Designing a nanobody against a putative Se/S carrier protein

The starting design is a 119-residue nanobody with no settled position on its target, the putative Se/S carrier protein-like domain-containing protein from Eubacteriales. Every structure and binding outcome here is computed, not measured.

Target sequence: MDCLAVYDSGNYTIKMCRHFEKKGYAFEVISLPCKIAHTGCSYCLKFPEEYKDMVVAESKAMNYPVRYLYRVVKGHLKNTYEKIPL

Starting nanobody: DVQLVESGGGLVQAGGSLRLSCAASGFTLRYFVMYWGRQAPGKGREWVSGIISARGTTYYADSVKGRFTISRDNAKNTLYLQMNNLKPEDTALYYCARLDPNRPGSFYWGQGTQVTVSS

Here is the predicted structure of the unmutated complex.
Amino acid sequence: MDCLAVYDSGNYTIKMCRHFEKKGYAFEVISLPCKIAHTGCSYCLKFPEEYKDMVVAESKAMNYPVRYLYRVVKGHLKNTYEKIPL
Amino acid sequence: DVQLVESGGGLVQAGGSLRLSCAASGFTLRYFVMYWGRQAPGKGREWVSGIISARGTTYYADSVKGRFTISRDNAKNTLYLQMNNLKPEDTALYYCARLDPNRPGSFYWGQGTQVTVSS
């Protein structure tokens, strides 16, 4: 399953994406799905759930803590999103 | 149990084409930066090509630009290198590689597949 990490800003999302690229990961910056967006256009980091603890811990260590974390639950026609407590 | 298994090498005439395959297991290929490298006999290893972002941003060494194309099939968990207009100087052992995120500067490598280009 994939996870979505939401940061306070798109700049933090991009910086963390580049950090993981330097470590050899190919994680992805995507638009936050409308189902879980509260206001405006936002970005999030998409990555496999198995790296969830690494992403949260390293984001905090770089002073760009994850604000919200979601699990992508794939359906036949549409995805749903489960909030993961931090 | 990261494993990388290259195939598709062989003997080919100059100007010919080959497609190399790298079957990955123990990880999901699309979530990692992937490279092709080569080593000619008595020479150092050189990087040939890579897919360096999730969006599929690619890298090519100048010596292969316009002739080689890197690609992947995420459903088959397989990396490819299409090699066209081959030259004798392309003769080498070709291998795919993945960076080890836990050991800086270290790679997981396959055993490689031999490409021999005759004039």

Residues are numbered sequentially along each chain, not by an antibody scheme. All replacements are in the binder's loops, CDR1 to CDR3, and each variant is built from and compared with the incumbent, the best design so far.

What does leucine in place of Phe32 do? Predicted binding is reduced. This CDR1 side chain stays hydrophobic but loses its aromatic ring. Neither design is placed reliably on the target, so no particular contact can be blamed.

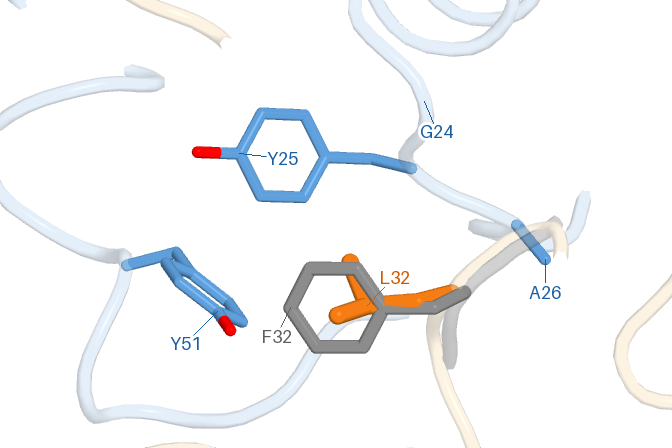
Leucine (orange) in place of Phe32 (gray), with target Gly24, Tyr25, Ala26 and Tyr51 in blue. Only one of the repeated predictions is pictured each time, with dashes for its possible hydrogen bonds; some don't hold up in repeat predictions, and the text doesn't count them.

How does asparagine in place of Arg30 fare? It is predicted to be harmful. A long, positive CDR1 side chain becomes a short, neutral amide. Charge or reach may matter, but without a dependable pose that remains a guess.

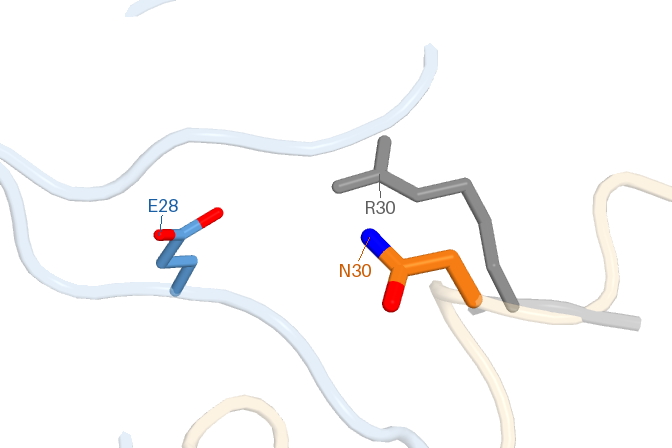
Asparagine in place of Arg30, with target Glu28.

What follows from lysine in place of Tyr31? Predicted affinity is lower. A flexible, charged chain replaces an aromatic ring in CDR1, and the binder's position stays too uncertain to explain the loss.

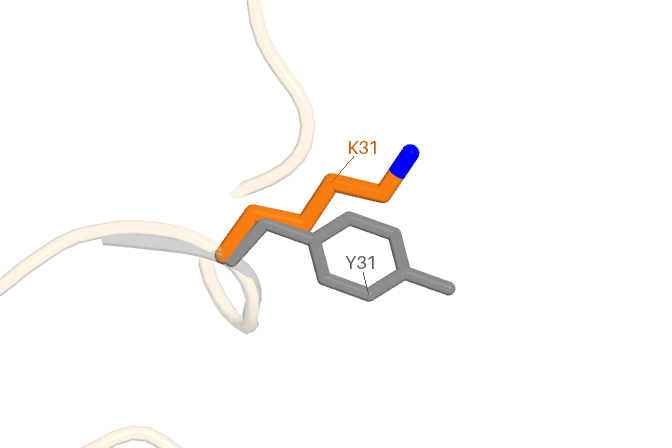
Lysine in place of Tyr31, with the old binder laid onto the new pose and no target residue near enough to draw.

What about leucine in place of Ala54, in CDR2? The variant is inferior by the score. The larger side chain offers more hydrophobic surface, yet the binder still finds no definite site.

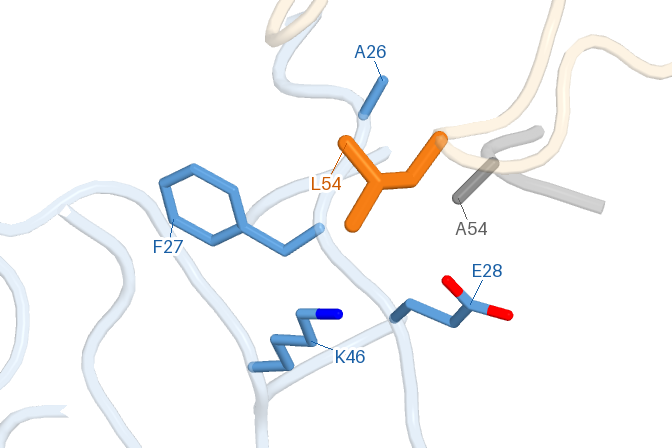
Leucine in place of Ala54, with target Ala26, Phe27, Glu28 and Lys46.

What happens with tyrosine in place of Phe32, leucine in place of Val33, phenylalanine in place of Ala54 and leucine in place of Pro101? The combination is predicted to be damaging. Adding bulk to all three loops leaves the pose unresolved, and the separate effects cannot be untangled. The starting design remains the incumbent.

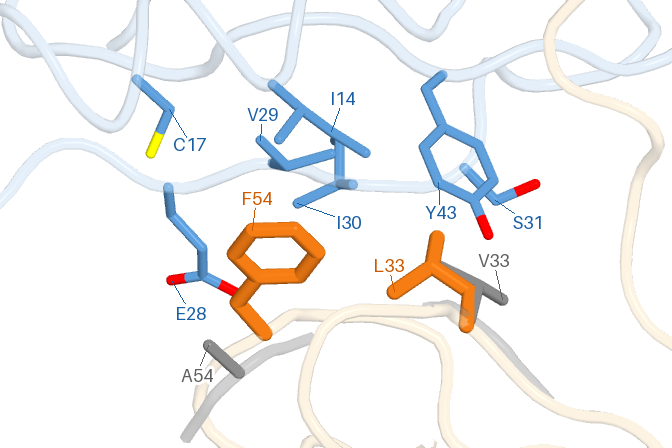
Leucine in place of Val33 and phenylalanine in place of Ala54, with the old binder laid onto the new pose and target residues including Ile14, Cys17, Glu28 and Tyr43.

What does tryptophan in place of Tyr31 do? Predicted binding is greatly improved, and this variant becomes the incumbent. The binder now has a defined pose, in which Trp31 lies against target Phe27, Lys46, Phe47 and Pro48 while its backbone hydrogen-bonds to that of target Ala26. The double ring probably covers this largely nonpolar patch of strand and loop more fully than tyrosine can, anchoring CDR1.

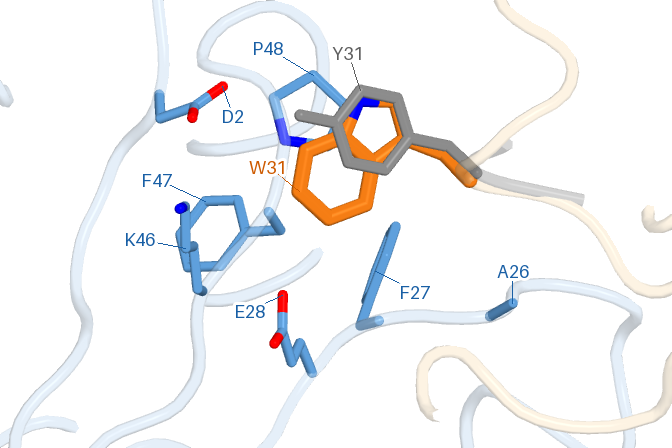
Tryptophan in place of Tyr31, with target residues including Ala26, Phe27, Lys46, Phe47 and Pro48.

How does glutamine in place of Val33 compare? Predicted binding is essentially unchanged, and the incumbent stays. Either residue rests against target Gly24 and shares a backbone hydrogen bond with it. Glutamine adds hydrogen bonds to the backbone of target Glu21 and Tyr25, while binder Ala54 loses contact with target Ala26. The new bonds may only repay the cost of taking an amide out of water.

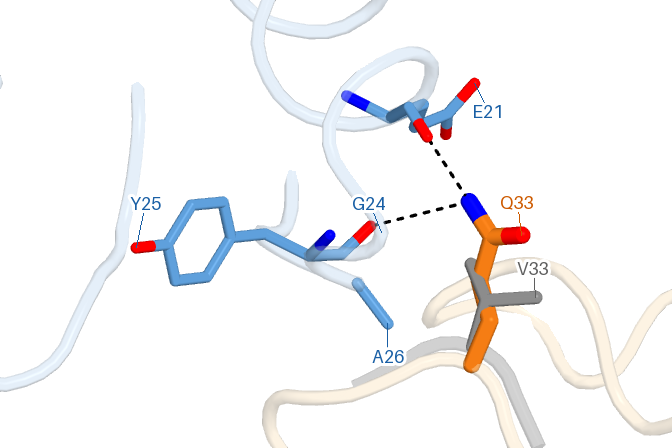
Glutamine in place of Val33, with target Glu21, Gly24, Tyr25 and Ala26.

What is the effect of arginine in place of Ile52? It is predicted to be harmless, but brings no gain and is not kept. Isoleucine in this CDR2 position only grazes target Glu21. Arginine brushes target Glu21 and Ala26 without forming a salt bridge, and binder Ala54 again parts from target Ala26. The position seems too peripheral for the charge to count.

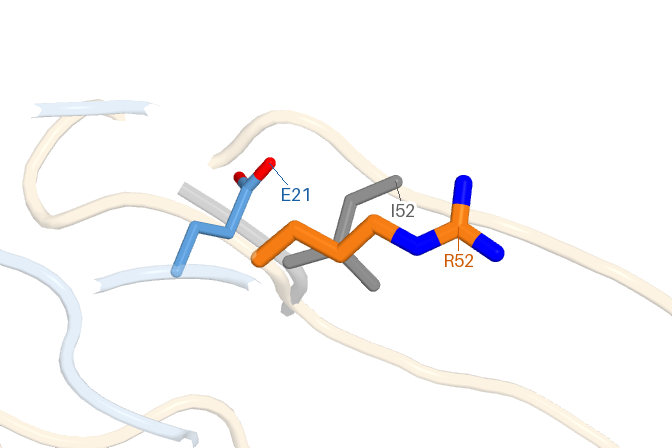
Arginine in place of Ile52, with target Glu21.

What comes of tyrosine in place of Arg55? Predicted affinity is lower. Arg55, in CDR2, has no lasting contact, whereas tyrosine hydrogen-bonds to the backbone of target Phe27 and Val29 and leans on target Glu28. Binder Ile52 also gains contact with target Ala26. These additions do not explain the loss, though removing a positive charge near an acidic residue might contribute.

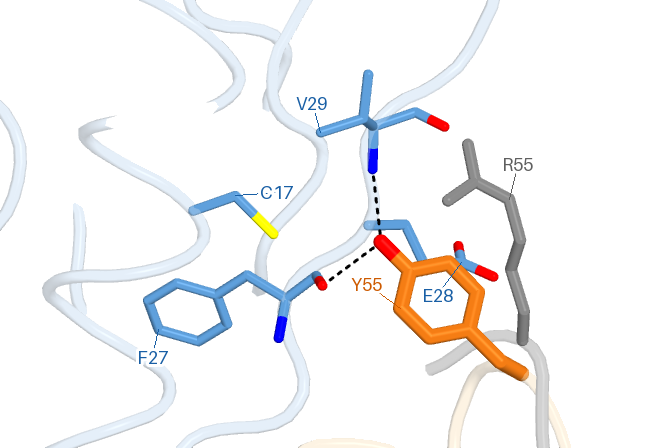
Tyrosine in place of Arg55, with target Cys17, Phe27, Glu28 and Val29.

How does the binder fare with tryptophan in place of Arg30, histidine in place of Trp31, methionine in place of Phe32 and tryptophan in place of Pro101? Predicted binding is sharply reduced, and the pose becomes uncertain. In the incumbent, Arg30 forms a salt bridge with target Glu28, despite the like charge of target Lys46 nearby, while Phe32 and Pro101 press against target Tyr25. All these side chains change along with the Trp31 anchor, so no single replacement can take the blame.

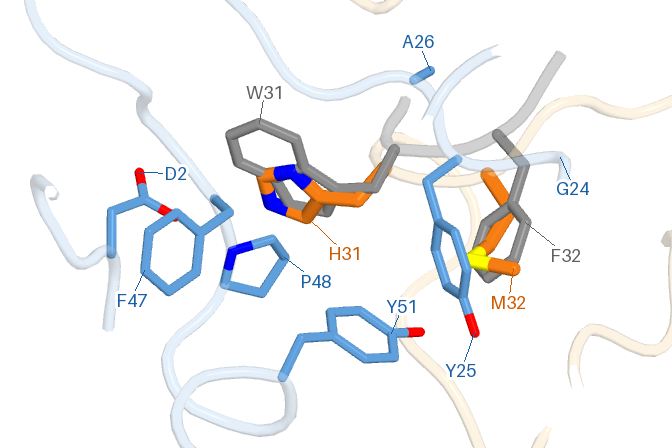
Histidine in place of Trp31 and methionine in place of Phe32, with target residues including Tyr25, Phe47, Pro48 and Tyr51.

What does valine in place of Trp31 do on its own? It is predicted to be severely damaging, and the binder no longer has a clear placement. Valine could in principle keep the backbone bond to target Ala26, but it is probably too small to span target Phe27, Lys46, Phe47 and Pro48. Hydrophobic character alone appears insufficient here.

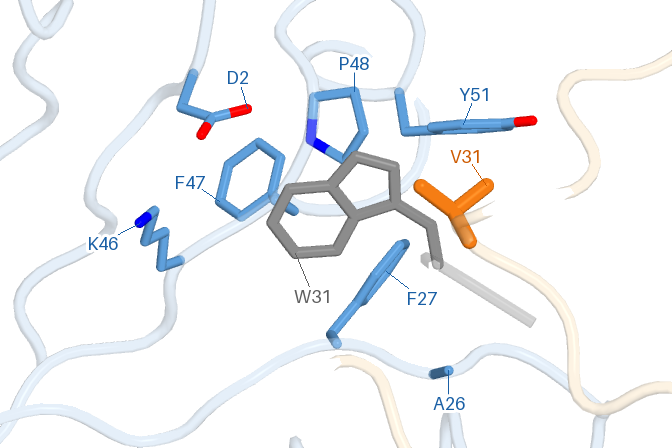
Valine in place of Trp31, with target residues including Ala26, Phe27, Lys46, Phe47 and Pro48.

What results from tyrosine in place of Trp31, glutamate in place of both Ser53 and Ala54, and valine in place of Arg55? The variant is far inferior by the score and has no reliable pose. In the incumbent, Ser53 skims target Glu21 and Ala26, and Ala54 fits against target Ala26 and Glu28, so the new negative charges may be repelled. Position 31 also reverts to its starting residue, which could by itself account for the loss.

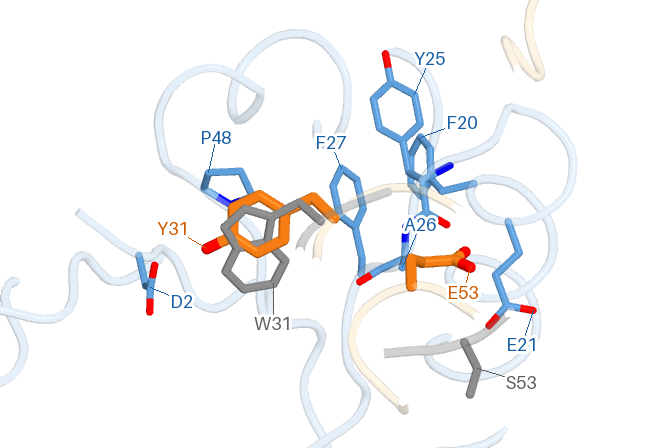
Tyrosine in place of Trp31 and glutamate in place of Ser53, laid onto the earlier design's pose, with target residues including Glu21, Ala26, Phe27 and Pro48.

What about threonine in place of Phe32? Predicted affinity is much lower, and the binder's position becomes doubtful. Phenylalanine lies against target Tyr25, a contact between rings that a small, polar side chain cannot reproduce. Trp31 apparently needs this neighbor's support to hold the pose.

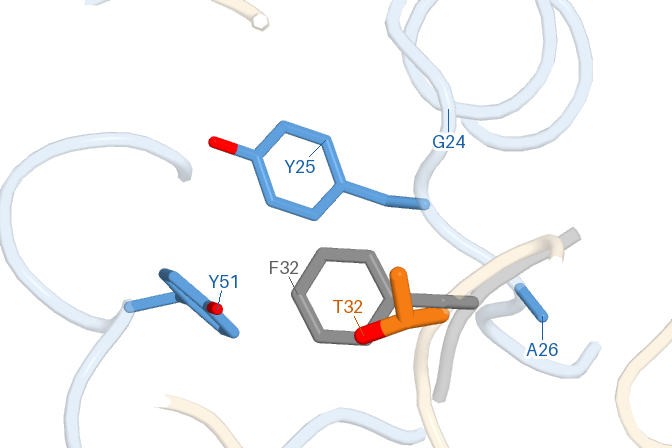
Threonine in place of Phe32, with target Gly24, Tyr25, Ala26 and Tyr51.

How does leucine in place of Ala54 fare now that Trp31 is present? It is predicted to be very harmful. Leucine keeps alanine's contact with target Glu28 but loses target Ala26. Binder Arg30 switches its salt bridge from target Glu28 to target Asp2, while binder Arg55 meets target Glu28 and binder Phe32 meets target Tyr51. Earlier variants lose the Ala26 contact at no net cost, so the likelier cause is extra bulk rearranging the interface around target Glu28.

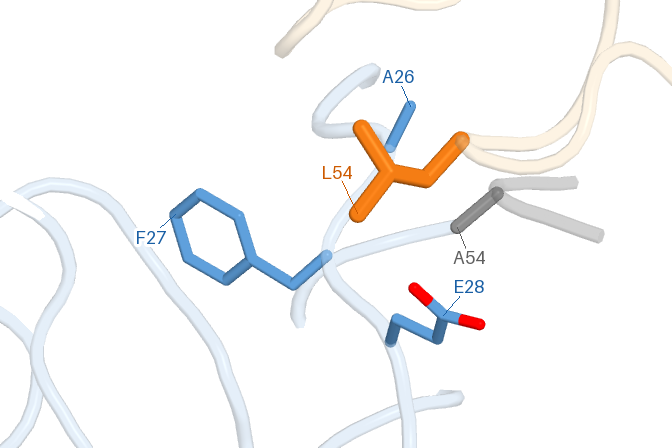
Leucine in place of Ala54, with target Ala26, Phe27 and Glu28.

What does glutamine in place of Pro101 do? It is predicted to be advantageous, and Gln101 joins Trp31 in the incumbent. This CDR3 residue keeps proline's contact with target Tyr25 and adds a hydrogen bond to the backbone of target Lys23. The gain plausibly comes from an amide long enough to reach the backbone where the target's helix gives way to a loop.

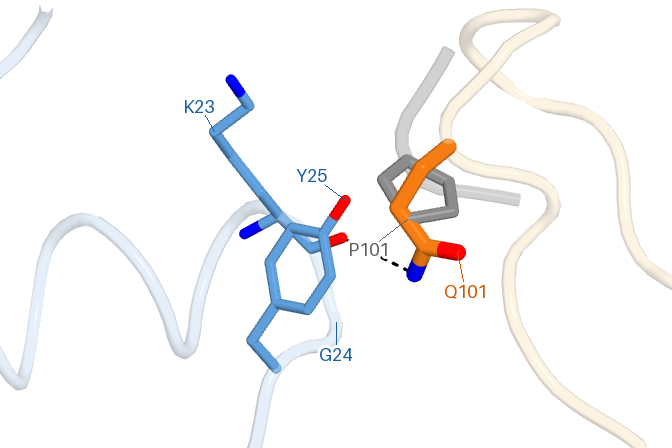
Glutamine in place of Pro101, with target Lys23, Gly24 and Tyr25.

With Gln101 present, what is the effect of glutamine in place of Val33? It is predicted to be tolerated, with no clear gain, so valine stays. The contact and backbone bond with target Gly24 persist, and glutamine adds a hydrogen bond to the backbone of target Glu21. Again, an extra hydrogen bond need not raise predicted affinity.

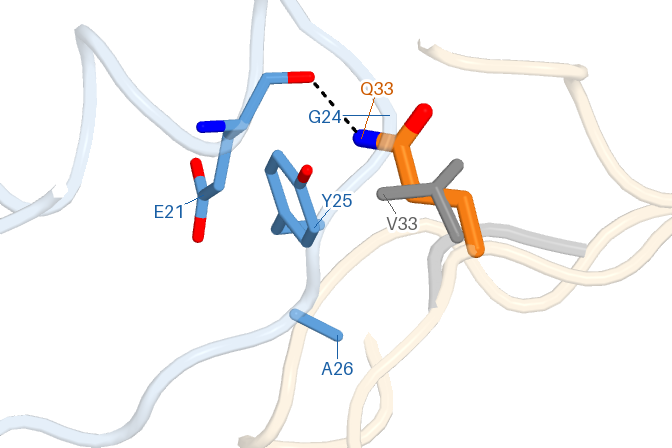
Glutamine in place of Val33, with target Glu21, Gly24, Tyr25 and Ala26.

What follows from valine in place of Gln101? Predicted binding is reduced, and the incumbent stands. Valine sits against target Gly24 and Tyr25, but its side chain cannot hydrogen-bond to target Lys23. In this setting, the added nonpolar contact seems not to make up for that bond.

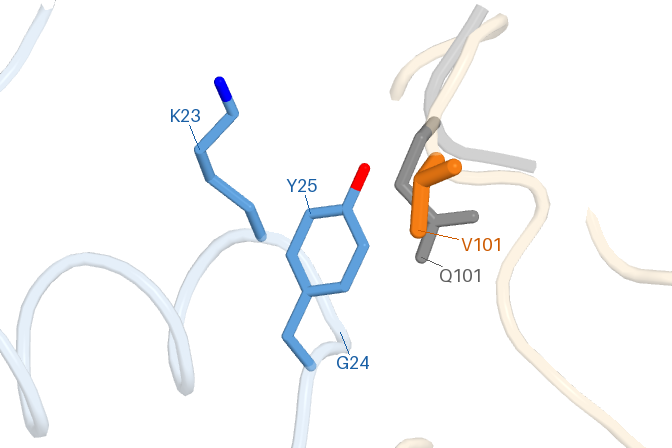
Valine in place of Gln101, with target Lys23, Gly24 and Tyr25.

What happens with glutamine in place of Val33, arginine in place of Ile52, proline in place of Leu99 and valine in place of Gln101? Predicted affinity is higher, and all four replacements are kept. Gln33 adds its bond to the backbone of target Glu21, which Arg52, like isoleucine, only grazes. Val101 again trades the bond to target Lys23 for contact with target Gly24. Pro99 nestles against target Gly24, whereas leucine merely brushes target Lys23 and Gly24.

Tried singly, Gln33 and Arg52 are predicted to be harmless and Val101 harmful. Proline may shape CDR3 so that valine fits better, but it is never tried alone, and the credit belongs to the combination.

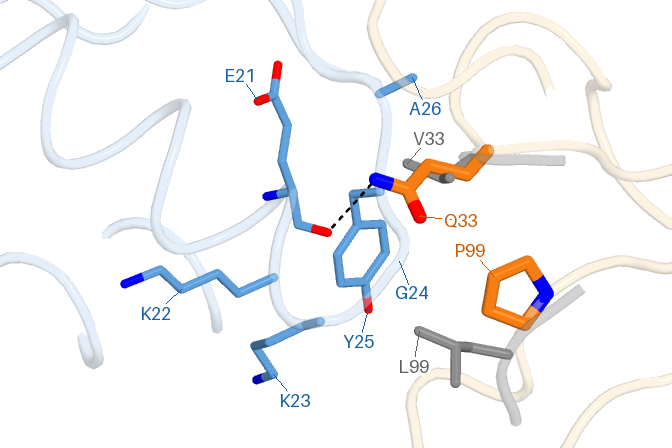
Glutamine in place of Val33 and proline in place of Leu99, with target Glu21 through Ala26.

This variant is the best overall, differing from the start by Trp31, Gln33, Arg52, Pro99 and Val101. It is far superior to the starting design by the score, and its interface is predicted with confidence.

Final nanobody: DVQLVESGGGLVQAGGSLRLSCAASGFTLRWFQMYWGRQAPGKGREWVSGIRSARGTTYYADSVKGRFTISRDNAKNTLYLQMNNLKPEDTALYYCARPDVNRPGSFYWGQGTQVTVSS

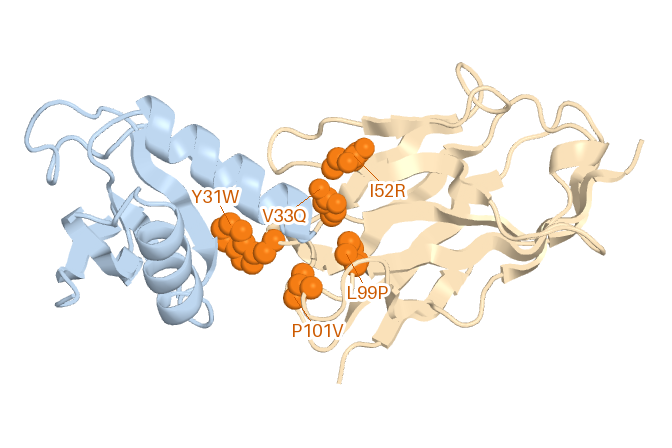
The whole final complex, with the target pale blue, the binder pale orange and side chains that differ from the start as orange spheres.

The predictions favor an interface carried by CDR1. Binder position 31 calls for tryptophan, spread over target Asp2, Phe27, Lys46, Phe47 and Pro48. Phenylalanine suits position 32, against target Tyr25 and Tyr51, and arginine suits position 30, paired with target Glu28. The backbones of positions 31 and 33 bond to target Ala26 and Gly24, and position 33 accepts valine or glutamine.

Around that core, they favor a small alanine at position 54 and allow isoleucine or arginine at 52. CDR3 does best fitted to target Gly24 and Tyr25, with Pro99 and Val101 in the company of Gln33 and Arg52, while glutamine is preferred at 101 when Leu99 remains. The predictions argue against smaller side chains at 31, loss of the ring at 32, bulk at 54 and tyrosine in place of Arg55, even where a replacement adds contacts.